Biochemist: The site on this peptidase from Betaproteobacteria mixes greasy side chains, exposed strand backbone and charges of both signs. How can a nanobody cover the grease without leaving polar groups unpaired?

The target is MEQLIRHPQATFLLRVRGDSMRGVGIFDGDVVLVDRAIRPRSGHVVIAVVDGEFVCKTLAIRADRVRLKAANPTFADIVPKEGQTLEIWGVVTAAIKQFKN

The starting nanobody is QVQLVESGGGLVQAGDSLRLSCAASGRTVRFLNLGWFRQAPGKERERVASINLQIDFIDYADSVKGRFTISRDNAKRTLYLQMNTLKPEDTAVYYCAATDDNLNKYWGQGTQVTVSS

Backbone model:
Amino acid sequence: MEQLIRHPQATFLLRVRGDSMRGVGIFDGDVVLVDRAIRPRSGHVVIAVVDGEFVCKTLAIRADRVRLKAANPTFADIVPKEGQTLEIWGVVTAAIKQFKN
Amino acid sequence: QVQLVESGGGLVQAGDSLRLSCAASGRTVRFLNLGWFRQAPGKERERVASINLQIDFIDYADSVKGRFTISRDNAKRTLYLQMNTLKPEDTAVYYCAATDDNLNKYWGQGTQVTVSS
Repeated sequence: MEQLIRHPQATFLLRVRGDSMRGVGIFDGDVVLVDRAIRPRSGHVVIAVVDGEFVCKTLAIRADRVRLKAANPTFADIVPKEGQTLEIWGVVTAAIKQFKN
Repeated sequence: QVQLVESGGGLVQAGDSLRLSCAASGRTVRFLNLGWFRQAPGKERERVASINLQIDFIDYADSVKGRFTISRDNAKRTLYLQMNTLKPEDTAVYYCAATDDNLNKYWGQGTQVTVSS
């Protein structure tokens, strides 16, 4: 368990719906582990808040510009517009697929 | 085009319950978020409750936690707000809102809720 959860008091479970992140192996109904203690960096899969709207995207930072990328070509990337707020709420560290039994 | 139509508003007494409905019709788009907002006279529009459709997450304003419940019926394309233990401070025009996956926002026309003492 310690290999999967580095910061137990800062780790949260969120269920994902839809297919926007399937390219990184996150599928509809999966549970993601989100660590709020990890400093977000370019390339991390993150839970971000853009103008109060929570999204799961890949964080891309280039020349101090931020892009929140979908991992599915049928979904749009989000580039925060002038006047919009952006917060990186946490870094996704794992995805758990639960099978029915 | 996407259309949102609210119903279920009215005049009630403090302590009563009321259920708002919001029907979505027209072109099908990918929604990221569905929610209820309200605006009282002389105040800014505020978020009351929302459902995030990507990260199965429900958020409530502190002023309504424990009293209001947001829910939806995907088959009927309908969003609901169950409002229990209503207070005069809940008096407002209530708006249904949706945000698509490009962060475009869609609004209903609003329904009046008036809570008298």

Structural biologist: Its three binding loops, CDR1 to CDR3, have to share that job. All structures and outcomes here are computed predictions, not measurements. Numbering runs sequentially along each chain, without an antibody scheme, and each step is compared with the baseline, the best design so far.

Biochemist: What do Q54→D in the binder's CDR2 and N102→Q in CDR3 do?

Structural biologist: The pair is predicted to bind better and becomes the baseline. Aspartate keeps glutamine's hydrogen bonds to target R17, S20 and C56 and adds a salt bridge to target K57. Position 102 goes from grazing target A76 to a backbone hydrogen bond with target K81. Either substitution could be responsible.

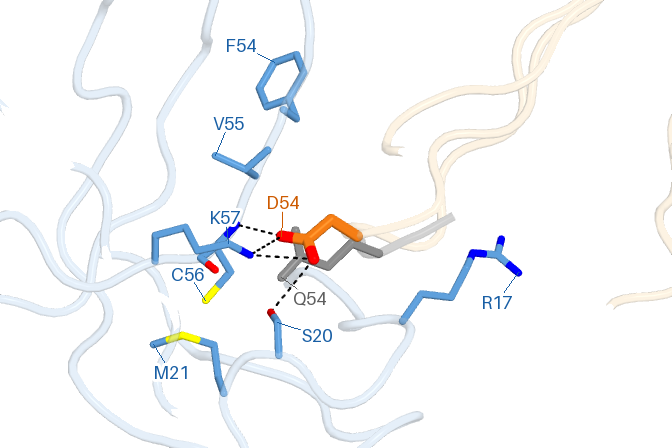
Q54→D near target R17, S20, C56 and K57, with the old side chain gray, the new one orange and target residues blue. Dashes in these pictures mark polar contacts in a single prediction; the text counts only contacts that most of the models share.

Biochemist: What about L32→Y in CDR1?

Structural biologist: Predicted binding is worse. Tyrosine keeps leucine's packing on target V55 and I78, reaches F75 and hydrogen-bonds to K57, but binder K105 loses its salt bridge to target D51. The added contacts evidently don't pay for the larger ring.

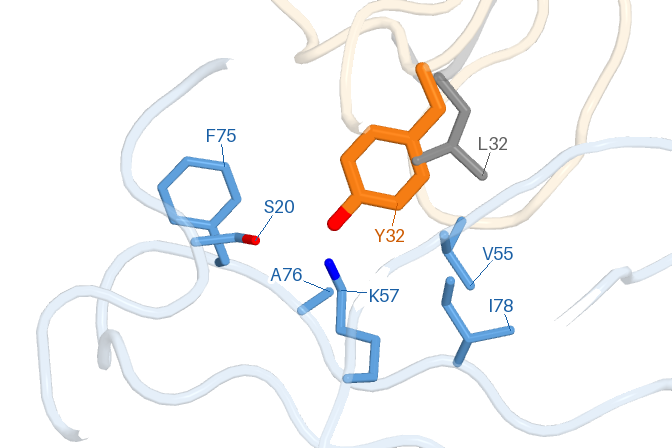
L32→Y beside target V55, K57, F75 and I78.

Biochemist: And L32→F with Q102→H?

Structural biologist: That design is predicted to bind far worse. The model cannot place it reliably, so there are no new contacts to compare with leucine's packing or glutamine's backbone bond.

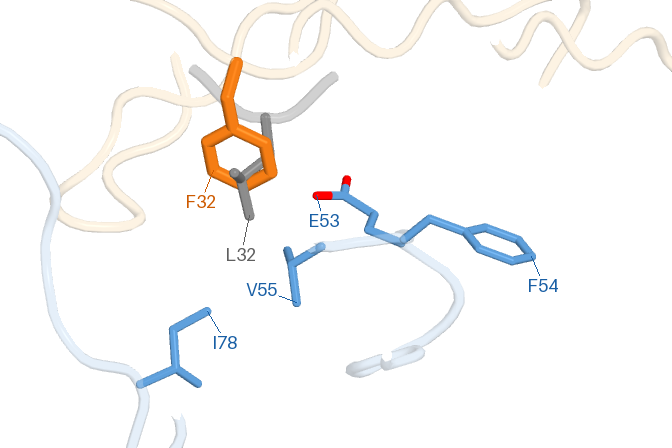
L32→F with target E53, F54, V55 and I78.

Biochemist: Suppose L32→Y comes with R30→T, also in CDR1?

Structural biologist: Far worse binding is predicted. Threonine still touches target F75 but lacks arginine's hydrogen bond to the target's T74 backbone, and tyrosine makes no hydrogen bond to target K57 here. Since tyrosine alone costs less, losing arginine probably adds to the damage.

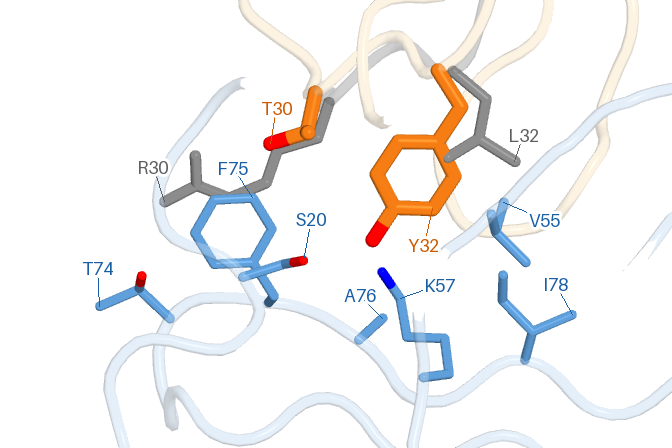
L32→Y and R30→T near target V55, K57, T74 and F75.

Biochemist: How do N33→S in CDR1 and T99→R in CDR3 fare?

Structural biologist: Together they are predicted to bind better, and both enter the baseline. Serine keeps asparagine's hydrogen bond to target E53 with less bulk. Threonine hardly reaches that glutamate, whereas arginine forms salt bridges with it and target D51, and hydrogen-bonds to the D51 backbone. A long cation plausibly suits this acidic pair, though its share of the gain isn't isolated.

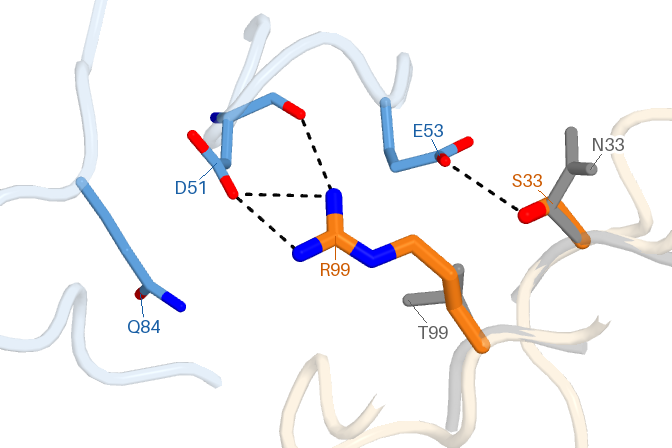
T99→R and N33→S by target D51 and E53.

Biochemist: What happens with S33→N and, in CDR3, L103→I?

Structural biologist: The model expects far worse binding, and the nanobody shifts. Asparagine hydrogen-bonds to the target's F54 backbone instead of E53. Leucine lies against target V50, I78 and Q84, while isoleucine meets A76 and I78. Binder L32 also loses its packing. Either substitution might drive the move.

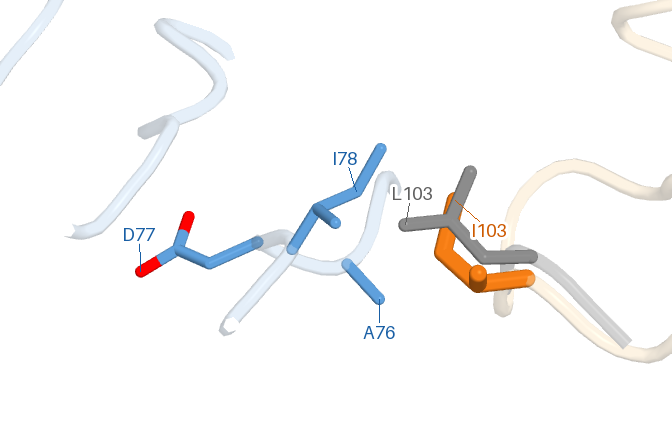
L103→I near target A76, D77 and I78, with the old binder laid onto the new pose.

Biochemist: And N52→D in CDR2 with R99→K?

Structural biologist: This pair is predicted to bind far worse. Lysine keeps both salt bridges. Aspartate, however, loses asparagine's hydrogen bond to the target's F54 backbone and puts negative charge beside target E53, so repulsion is a likely explanation.

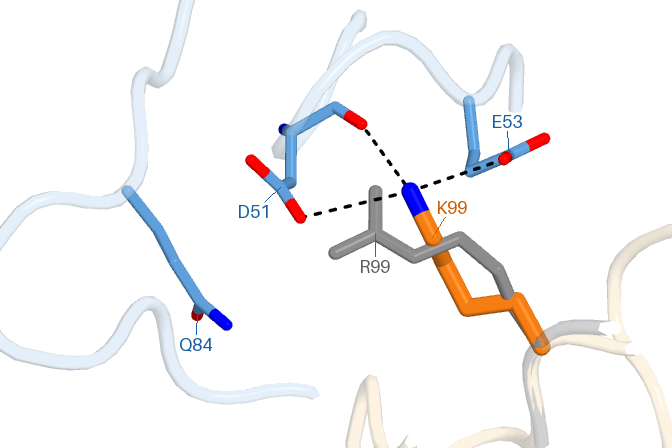
R99→K with target D51, E53 and Q84.

Biochemist: What of R30→N with L53→K in CDR2?

Structural biologist: Predicted binding is far worse. Asparagine preserves the contacts with target T74 and F75, and lysine, like leucine, only brushes target R17. Binder D54 loses its bond to target S20, and binder I55 leaves target F54. CDR2 may be unsettled, but the substituted residues' own contacts explain little.

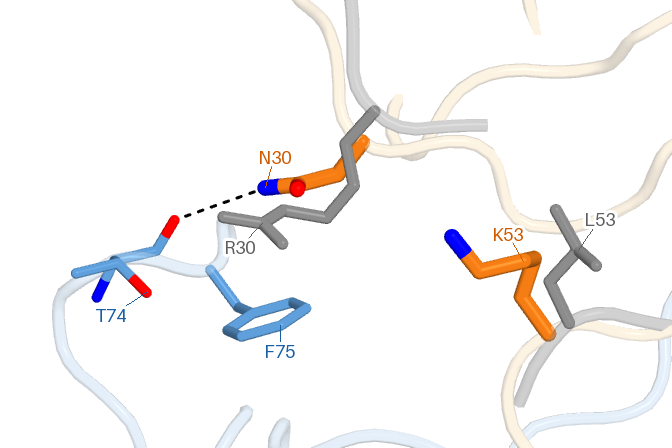
R30→N and L53→K, with target T74 and F75.

Biochemist: How about S33→Y with D54→V?

Structural biologist: They are predicted to bind far worse, with no trustworthy arrangement of the complex. Valine cannot supply aspartate's side-chain hydrogen bonds or salt bridge, and tyrosine might crowd target E53, but both explanations are conjecture.

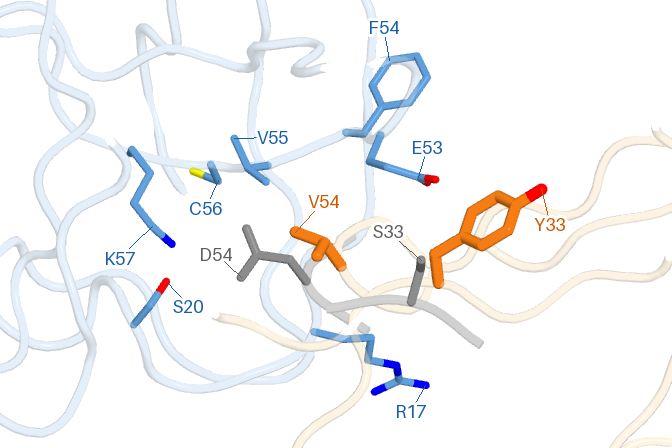
D54→V and S33→Y around target S20, E53, C56 and K57.

Biochemist: And D54→L by itself?

Structural biologist: It is predicted to bind worse. Leucine keeps the backbone pairing with target R17 and rests on F54, V55 and C56, but gives up the polar links to S20, C56 and K57. Binder D56 also loses its backbone pairing with target R15. This spot seems to need polar partners more than grease.

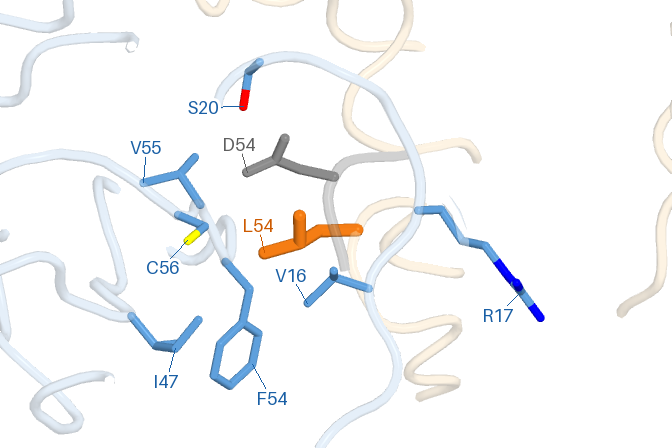
D54→L among target R17, S20, F54, V55 and C56.

Biochemist: What does R99→K do alongside D101→G in CDR3?

Structural biologist: Predicted binding is about the same, so the baseline stays. Lysine again bridges target D51 and E53, and position 101 only skims the target either way. Lysine's apparent tolerance here strengthens the suspicion against N52→D.

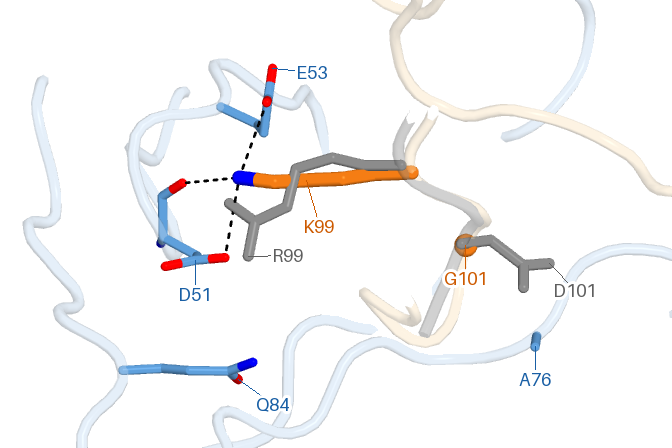
R99→K and D101→G with target D51, E53 and A76.

Biochemist: And R30→I with D101→T?

Structural biologist: The prediction is for worse binding. Position 101 stays peripheral, while isoleucine touches target F75 but cannot hydrogen-bond to T74. That loss may contribute, although the same bond disappears in the previous step without evident cost.

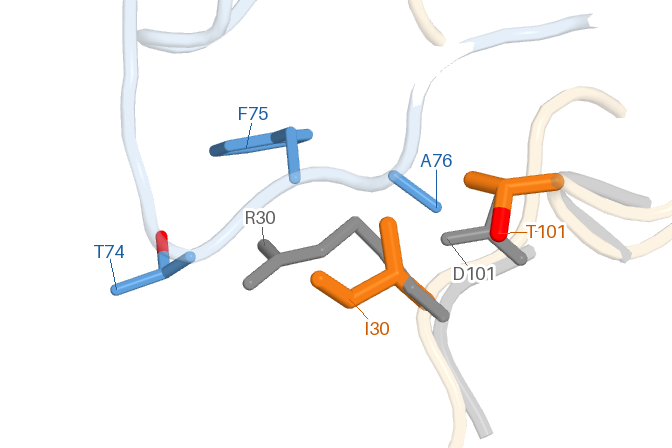
R30→I and D101→T near target T74, F75 and A76.

Biochemist: What if N52→D is paired with L53→V?

Structural biologist: The design is predicted to bind far worse, and its placement is too uncertain to read contacts from. This fits the idea that aspartate is unwelcome near target E53, though valine may contribute.

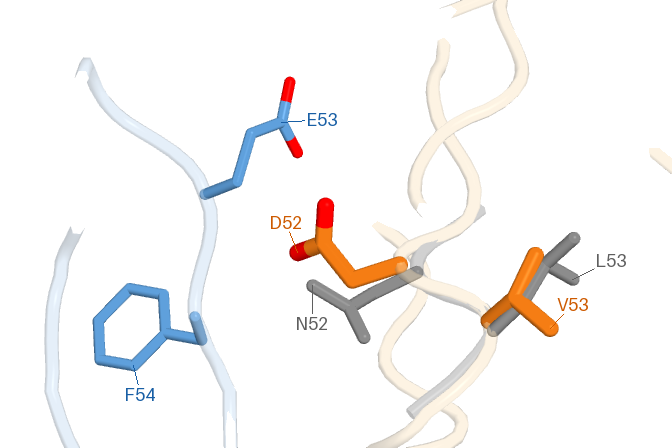
N52→D and L53→V by target E53 and F54, with the variant laid onto the earlier design's pose.

Biochemist: How does I55→F in CDR2 do?

Structural biologist: Worse, by the prediction. Phenylalanine adds target V16 and I47 to isoleucine's contacts with L14, F54, V55 and C56. But neighbouring binder D54 loses its hydrogen bonds to target S20 and C56, suggesting that the ring fills this hydrophobic patch at the expense of the loop's polar fit.

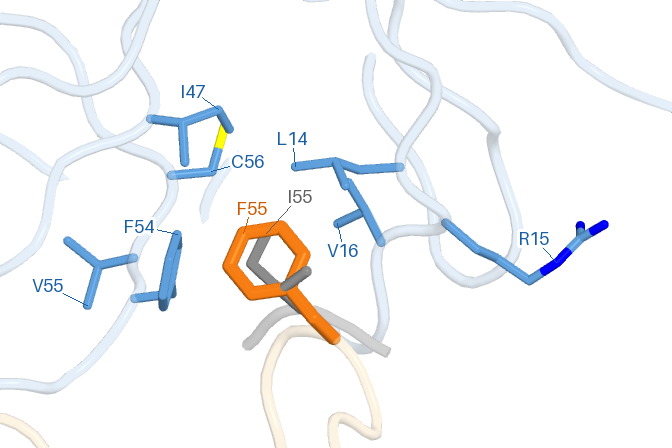
I55→F against target L14, V16, I47, F54 and V55.

Biochemist: And S33→K with R99→Y?

Structural biologist: The pair is expected to bind far worse. Lysine replaces serine's hydrogen bond with a salt bridge to target E53, but tyrosine scarcely reaches E53 and abandons target D51. Moving the charge to position 33 apparently cannot replace a cation that serves both acids.

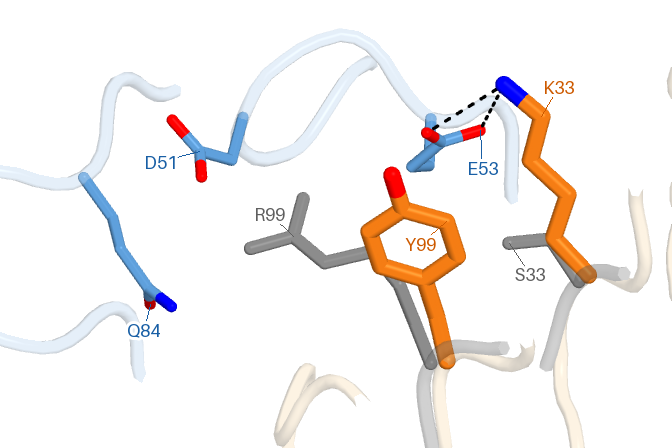
R99→Y and S33→K near target D51 and E53.

Biochemist: What about D56→W in CDR2?

Structural biologist: It is predicted to bind better and joins the baseline. Tryptophan sacrifices aspartate's salt bridge to target R17 but keeps the backbone pairing with R15 and packs on both arginines. Binder L53 now settles against target R17, although binder I55 loses some packing. A broad aromatic face can lie well against arginine, which may outweigh an exposed salt bridge.

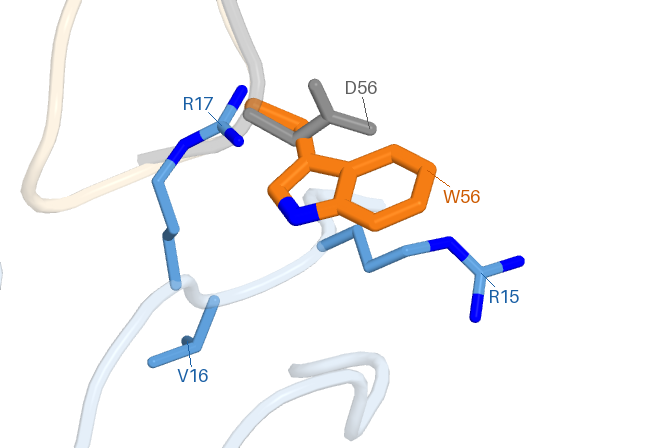
D56→W beside target R15, V16 and R17.

Biochemist: Which design comes out best overall?

Structural biologist: The one carrying N33→S, Q54→D, D56→W, T99→R and N102→Q. It is predicted to bind far better than the start, with a confidently modelled interface.

Its sequence is QVQLVESGGGLVQAGDSLRLSCAASGRTVRFLSLGWFRQAPGKERERVASINLDIWFIDYADSVKGRFTISRDNAKRTLYLQMNTLKPEDTAVYYCAARDDQLNKYWGQGTQVTVSS

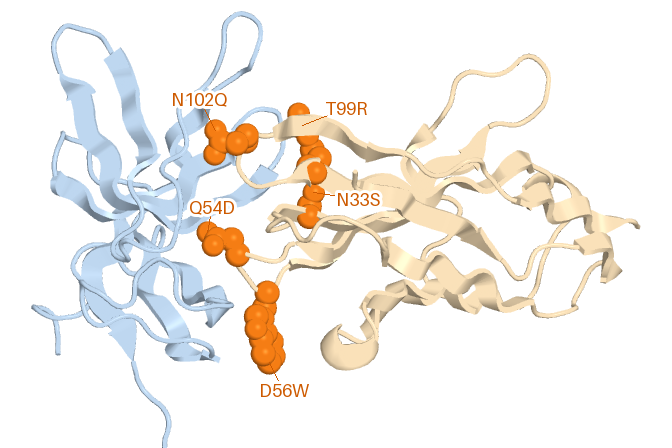
The whole final complex, with the target pale blue, the binder pale orange and side chains that differ from the start as orange spheres.

Biochemist: So what does this target want from a binder?

Structural biologist: The predictions favor a CDR2 that pairs its backbone with target R15 and R17. On the binder, that goes with neutral N52, a small acid at 54 for target S20 and K57, isoleucine at 55 against target F54, and tryptophan at 56 over the arginines. They also favor arginine, or probably lysine, at 99 for target D51 and E53, with a small hydrogen-bonding residue at 33. Binder R30, L32 and L103 cover the flanks, while 101 appears to contribute little.

They disfavor aromatic rings at binder positions 32 and 55 and a hydrophobic residue at 54. Less certainly, because those substitutions come in pairs, they argue against an acid at 52, bulk at 33, and losing R30 or the charge at 99. Extra contacts seem a poor bargain when they disturb the polar ones already in place.